A helical minibinder against a bacterial gamma carbonic anhydrase family protein

The surface that the binder covers is made of strands near the C-terminal end of the target, a bacterial protein of the gamma carbonic anhydrase family, together with an adjoining loop. It offers aliphatic side chains, basic residues and accessible backbone groups. The binder is a helical protein of 78 residues.

Target: MNKDKMMQKPVIHDTVYLAPGARVTGSVVIGANCTIWPGAVLRGDEDDIVIGERSNVQDNAVLHQSIGLPVIIGNDVTIGHLAIVHSATIGNNVLIGMGAIVLDGAVVEDNVLIGAGALIAPNKRIPSGSLVVGSPGRVIRKLTEDEIAGISKNAADYVALGEAYQNVE

Starting binder: SREDYINFALHLNWEAQQKGPKLITREKAREIFDEFVEHNEKEDLEIEDEMLEELAKLIRDGKFTQAIAEEVVDKYVN

A model of the two together, with the target as the first chain:
Amino acid sequence: MNKDKMMQKPVIHDTVYLAPGARVTGSVVIGANCTIWPGAVLRGDEDDIVIGERSNVQDNAVLHQSIGLPVIIGNDVTIGHLAIVHSATIGNNVLIGMGAIVLDGAVVEDNVLIGAGALIAPNKRIPSGSLVVGSPGRVIRKLTEDEIAGISKNAADYVALGEAYQNVE
Amino acid sequence: SREDYINFALHLNWEAQQKGPKLITREKAREIFDEFVEHNEKEDLEIEDEMLEELAKLIRDGKFTQAIAEEVVDKYVN
């Protein structure tokens, strides 16, 4: 347990959409134009959680960590419904499919698609441009240029959706 | 290699789920295989029509899992 982290207040850029029912506590930094959806839990009480820009953490997803192993998430990242990212480093332009689990020490490089329900084992490194499916997760091929662009589009769509929700609230 | 065929089987299921798994045919699976080997620089990899049909049938019938796909691969690949 890290008392310094549990006592910290999250630092959330003022453009971030926090949906009703999202829980963000402790040492959490969230960059511009991110969206955090209902039921998501970002608990920074053992180490840091740092999220870049234009990323989304969808409904009931969980970000947590062990001491010494922070959660680092880049830009244009989608953390799908019910996904878990625990003590992992996620690059830029990554889609973590719904229900996927990314475990301690894993490194997911830029431009990766993790399929729904996939399990990324501890300390596994997923090379840039990979499609990963299964439990345990397997890199089964490289993504196409269109698929890489699709990850970016999904992130942008969530930015726009967050803006829409802010305008009706 | 065995791993290459398992990767293809999982890719085939991934593609089929996008387009309607009940519509996957052996002929479409062959097209997907040809694209897969070209994209992944595995042009030396070959696959029998019987194996393609078996995988496609699993997908159409909603019975595809990685474990069952591995069994199919082991039947055709030494």

Every structure and every effect on binding described here is computed, and none is measured. Each round alters the current lead, at first the starting binder, and is judged against it.

The first round makes the change I6V in the binder's first helix, where isoleucine rests against target R138. Predicted affinity is essentially unchanged, and the lead stays as it is. Valine reaches the same arginine, so the extra carbon of isoleucine appears to add little.

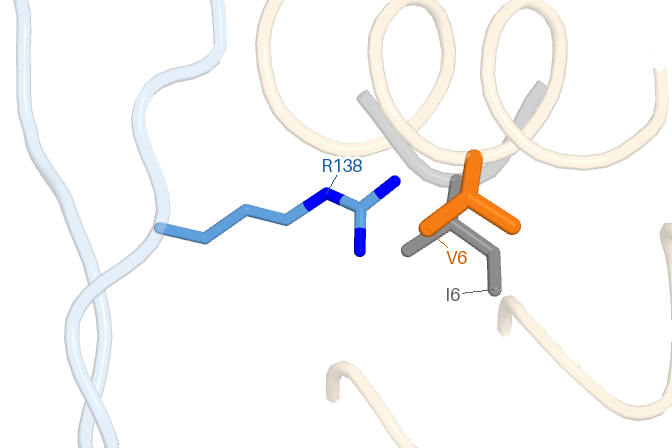
I6V beside target R138, with the old side chain in gray, the new one in orange and the target in blue. These views use one predicted model apiece and draw its polar contacts as dashes; only those that persist from model to model count as bonds in the text.

Next comes E15Q, in the same helix. Binder E15 forms a salt bridge with target R141 but also lies near the like charge of target E147. Predicted affinity falls. Glutamine keeps no lasting contact, which suggests that the salt bridge is worth more than any relief from repulsion.

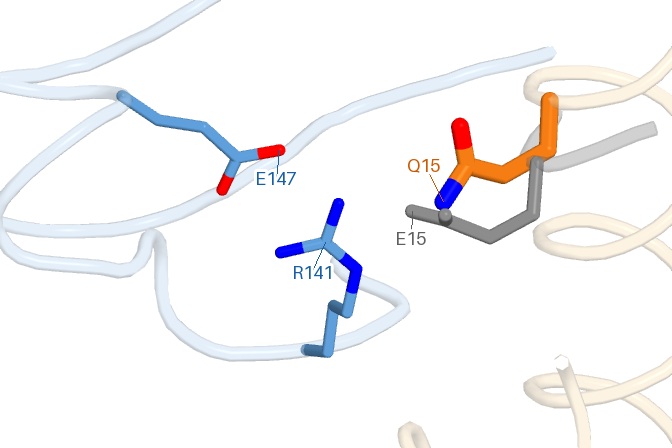
E15Q with target R141 and E147.

Round three combines L10F and Q66E. Binder L10, in the first helix, lies on target V133 and I140, while Q66, in the fourth, only grazes target G134, S135 and R138. Predicted affinity decreases, and the variant cannot be placed reliably on the target. The ring may crowd the leucine's site, but the new charge could equally be responsible.

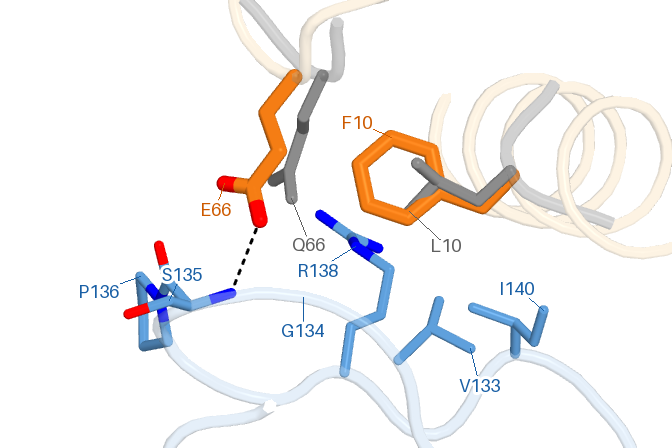
L10F and Q66E with target V133, G134, S135, P136, R138 and I140.

The change N7L replaces a first-helix asparagine that hydrogen-bonds to target R138 and leans on I140. Predicted affinity falls sharply, leaving no well-defined binding mode. Leucine could suit the isoleucine, but its side chain cannot hydrogen-bond, so a polar group probably matters here.

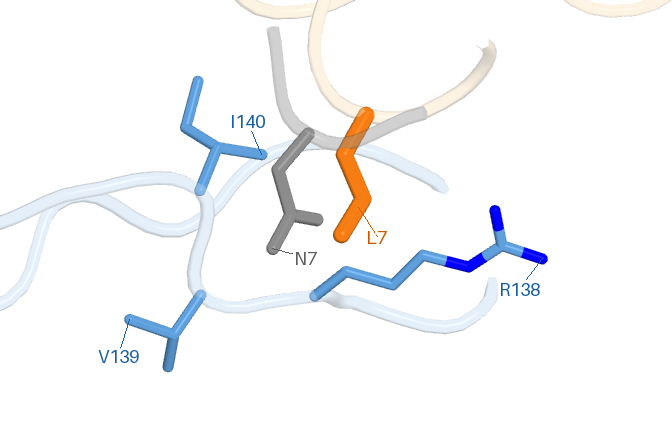
N7L with target R138, V139 and I140.

At the same position, N7D exchanges the amide that meets target R138 and I140 for a carboxylate. This is predicted to diminish binding. Aspartate forms a salt bridge with R138 and stays against I140, and binder L10 now touches R138 too. These contacts do not explain the loss, although both substitutions are consistent with a preference for the neutral amide.

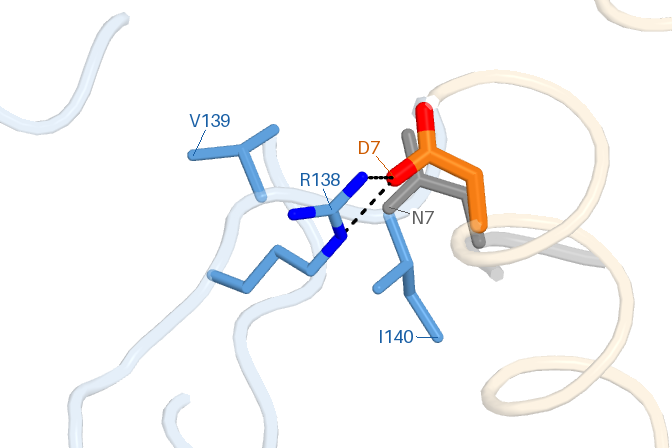
N7D with target R138, V139 and I140.

Round six pairs L10F with H39D. Binder L10 covers target V133 and I140; H39, in the second helix, hydrogen-bonds to the backbone of target K142 and rests against K142 and T144. Predicted affinity drops steeply, and no dependable complex emerges. Both ends of the interface are altered, so neither change can be blamed alone.

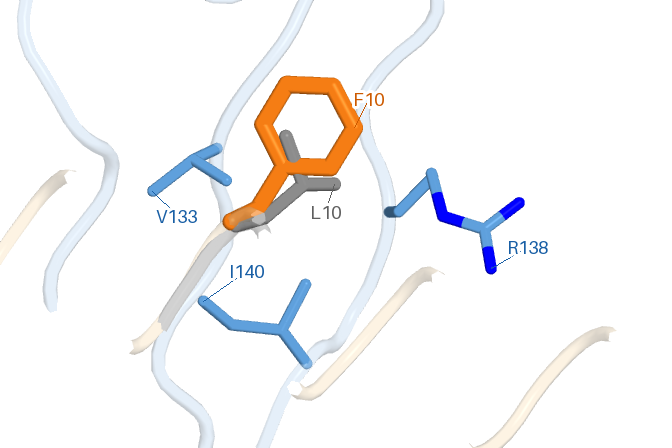
L10F in the variant overlaid on the earlier design's pose, with target V133, R138 and I140.

I6Y and L10Q then replace two aliphatic residues of the first helix, which meet target R138 and the V133 and I140 pair, respectively. Predicted affinity decreases greatly, and the binder's position becomes uncertain. A polar amide on a nonpolar patch is a plausible cost, as is the bulk of tyrosine.

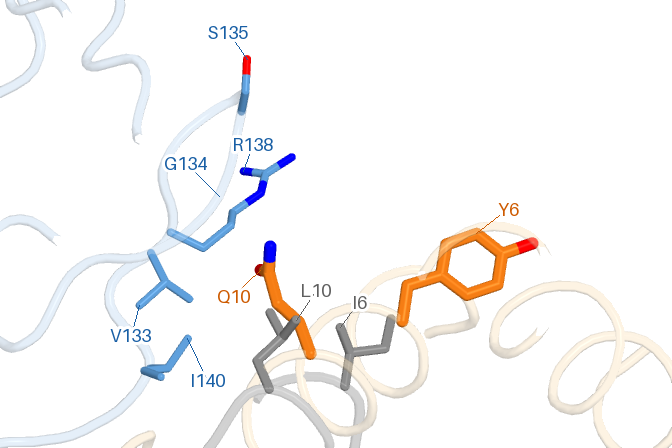
I6Y and L10Q with target V133, G134, S135, R138 and I140.

E3G removes a side chain near the start of the first helix. Binder E3 holds target R138 through both a salt bridge and a backbone hydrogen bond. Predicted affinity holds about level, and the lead is retained. Glycine keeps the backbone bond, so this salt bridge seems dispensable, unlike that of E15.

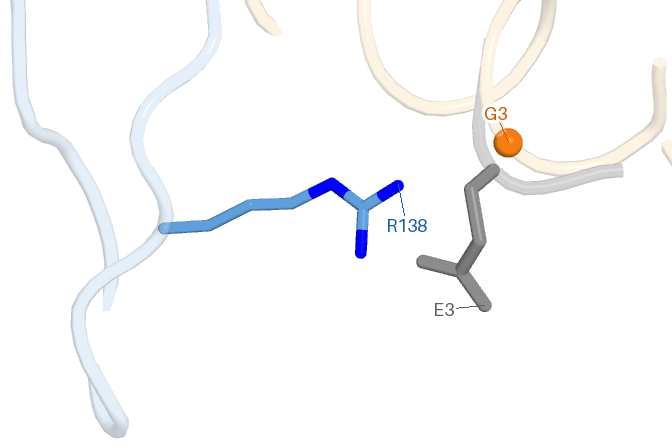
E3G with target R138.

Round nine joins N7D to L10I, altering the binder's hydrogen bond to target R138 and its contacts with V133 and I140. The pair is predicted to diminish binding severely, and the model finds no convincing arrangement. Since N7D alone costs less, isoleucine probably adds to the damage, perhaps because its branch near the backbone fits the patch less well.

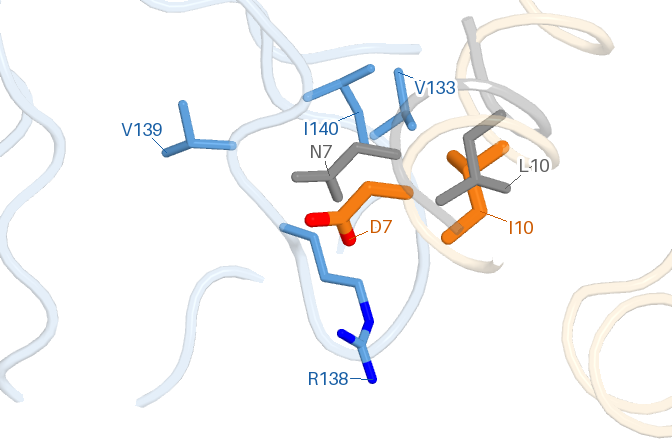
N7D and L10I with target V133, R138, V139 and I140.

E3S is tried with H39D, replacing the binder's glutamate at target R138 and its histidine at K142 and T144. Predicted affinity falls a long way, with no trustworthy placement. Because position 3 tolerates glycine, suspicion rests mainly on H39D, though it is not tested alone. Aspartate lacks the ring and cannot normally donate a hydrogen bond.

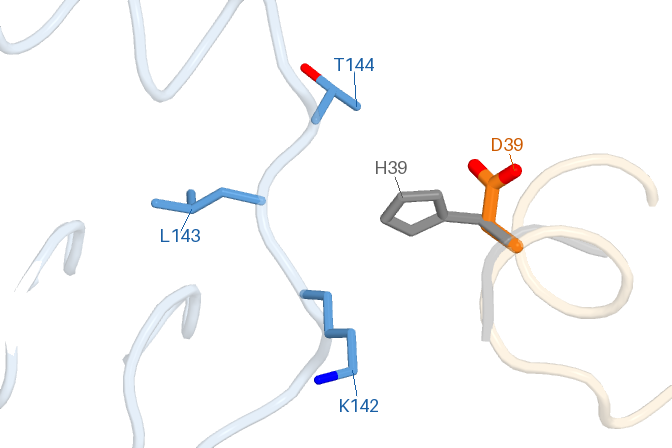
H39D in the variant overlaid on the earlier design's pose, with target K142, L143 and T144.

P21I changes a proline in a binder loop that has no persistent contact with the target. Predicted affinity rises, and this variant becomes the current lead. Isoleucine makes no lasting contact either, so the interface does not explain the gain. An effect on the loop's shape is one possibility.

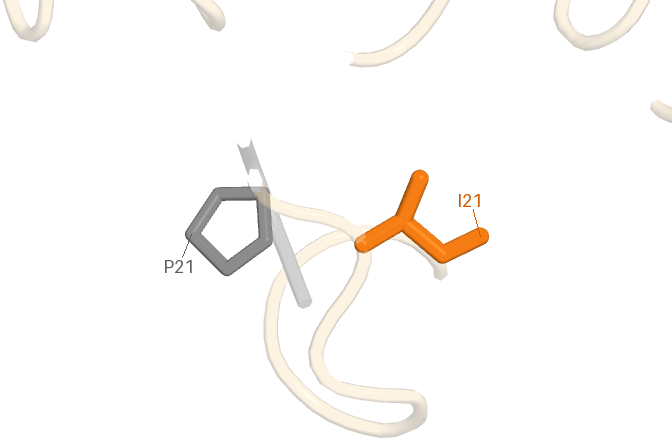
P21I, with no target residue close enough to be drawn.

In the second helix, N40E replaces an asparagine that, in the current lead, hydrogen-bonds to the backbone of target K142. The change is predicted to boost binding and is carried forward. Glutamate keeps that bond and also lies against target R141. Its greater length probably supplies the added contact, and its charge may suit the basic surroundings.

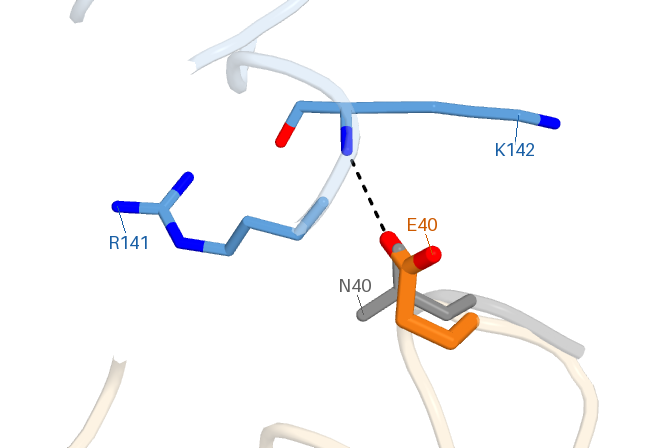
N40E with target R141 and K142.

One turn earlier in that helix, F36A removes a ring that rests on target R141. Predicted affinity decreases drastically, and the complex is no longer well defined. Alanine cannot offer the arginine a broad face, and the ring may also help to hold the binder's helices together.

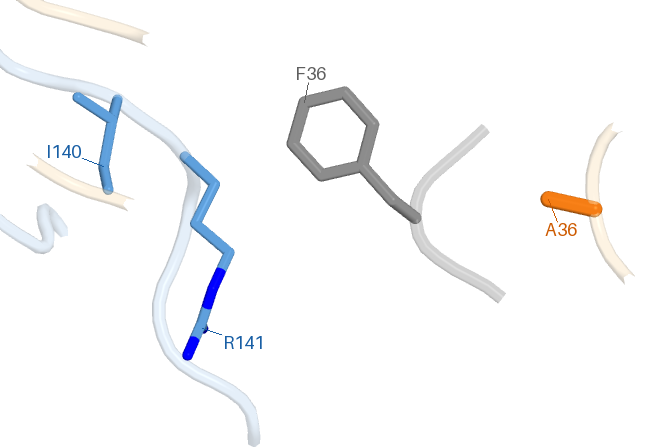
F36A in the variant overlaid on the earlier design's pose, with target I140 and R141.

Round fourteen brings H11N and W14Y to the first helix. Binder H11 both hydrogen-bonds to target R141 and presses against it, while W14 spreads over target L113, G115, L131 and V133. Predicted affinity increases, and both changes enter the current lead. Asparagine keeps only the hydrogen bond, and tyrosine covers only L131 and V133. The smaller residues may fit more comfortably, but the reduced contacts do not explain the gain, and neither change can take the credit alone.

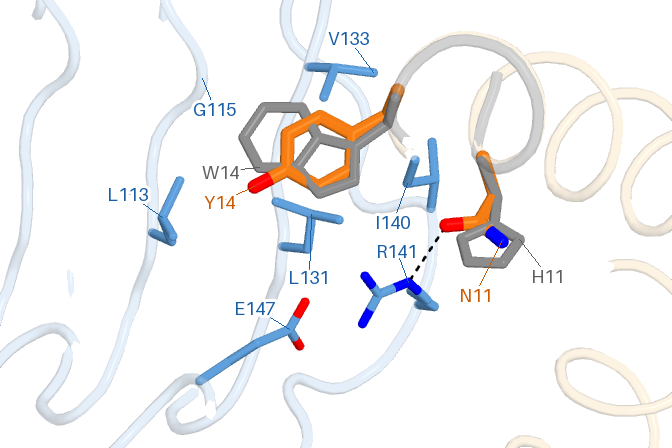
H11N and W14Y with target L113, G115, L131, V133, I140, R141 and E147.

E40D shortens the binder glutamate that touches target R141 and bonds to the backbone of K142. Predicted affinity falls heavily, and the binder finds no settled position. Charge alone is evidently insufficient. Asparagine is equally short yet makes the backbone bond, so a carboxylate may work here only with glutamate's reach.

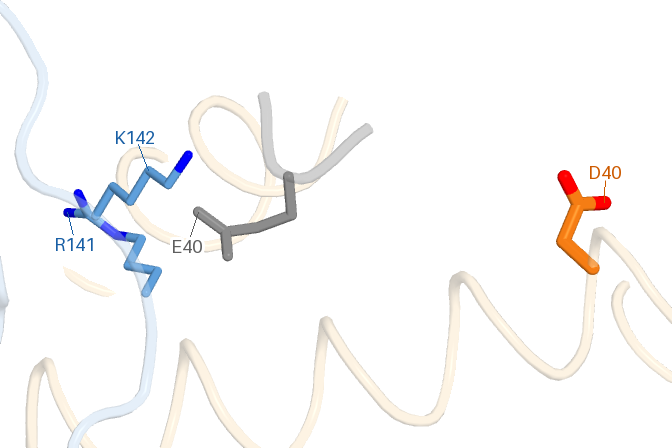
E40D in the variant overlaid on the earlier design's pose, with target R141 and K142.

I6R and H39Y replace the binder's isoleucine at target R138 and its histidine at K142 and T144. Together they are predicted to diminish binding greatly, with no reliable model of the complex. Arginine may repel R138, and tyrosine may be too large for the histidine's place; the two effects cannot be separated.

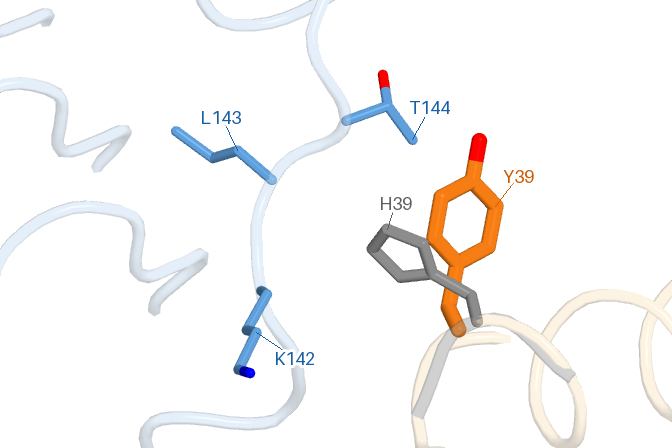
H39Y in the variant overlaid on the earlier design's pose, with target K142, L143 and T144.

H39Q alters only that histidine, with its bond to the target K142 backbone and its contacts with K142 and T144. Predicted affinity decreases. Glutamine merely brushes K142, L143 and T144 and loses the hydrogen bond. The compact ring probably positions a polar group in a way that a flexible amide does not.

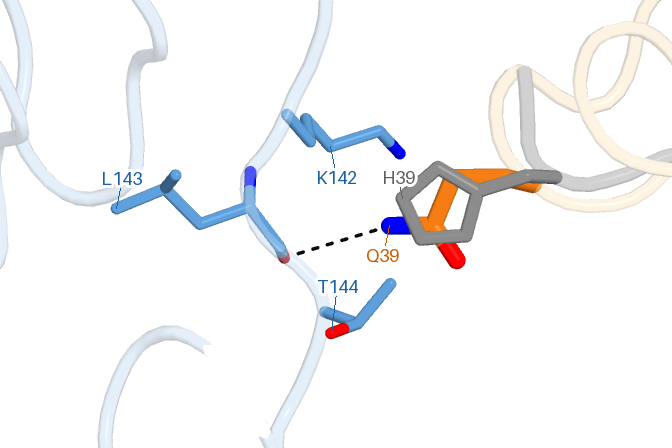
H39Q with target K142, L143 and T144.

Round eighteen combines N11F with E41G. Binder N11 hydrogen-bonds to target R141, whereas E41, in a loop, has no regular partner on the target. Predicted affinity falls markedly. Phenylalanine touches target L131, I140 and R141, but the hydrogen bond is gone, as is the salt bridge from binder E15 to R141. The ring may disrupt these polar contacts, although glycine, still making no lasting contact, could also contribute by loosening the loop.

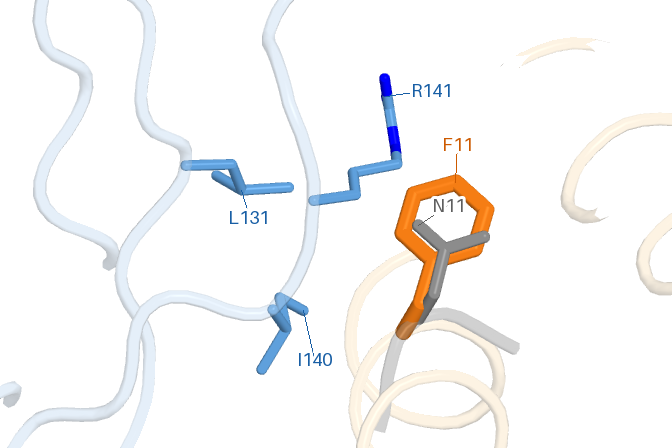
N11F with target L131, I140 and R141.

The best design overall is the lead from round fourteen, carrying H11N, W14Y, P21I and N40E. Its predicted affinity is far higher than that of the starting binder, and its interface is modelled with confidence.

Final binder: SREDYINFALNLNYEAQQKGIKLITREKAREIFDEFVEHEEKEDLEIEDEMLEELAKLIRDGKFTQAIAEEVVDKYVN

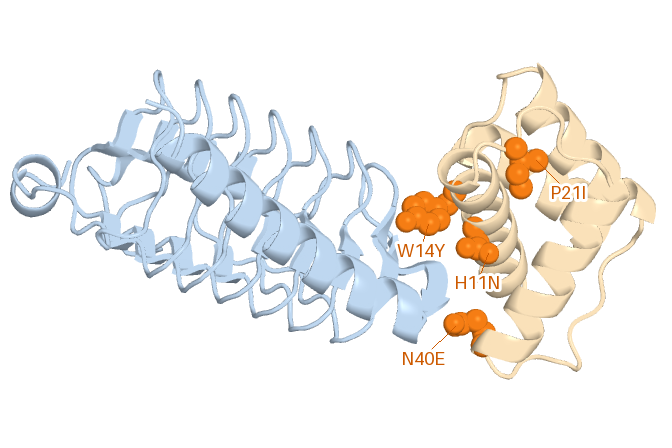
The final complex, with the target in pale blue, the binder in pale orange and the side chains that differ from the start as orange spheres.

The predictions favor a binder that surrounds target R141 with an aromatic ring at position 36, glutamates at 15 and 40, and a small hydrogen-bonding residue at 11. At target K142 they favor backbone hydrogen bonds from H39 and E40. The nonpolar patch of target L131, V133 and I140 is best served, among the designs tried, by leucine at 10 and by tyrosine at 14, the latter tested only alongside N11. At target R138 the preference is for asparagine at 7, while position 3 tolerates glycine and position 6 accepts valine. Away from the interface, isoleucine is favored over proline at 21.

The same predictions argue against removing the ring at 36, neutralizing E15, shortening E40 to aspartate, or replacing N7 or H39. Replacements for L10 and a ring at 11 also fare poorly, though only combinations are tested. An added salt bridge or a larger contact area does not by itself raise predicted affinity on this surface.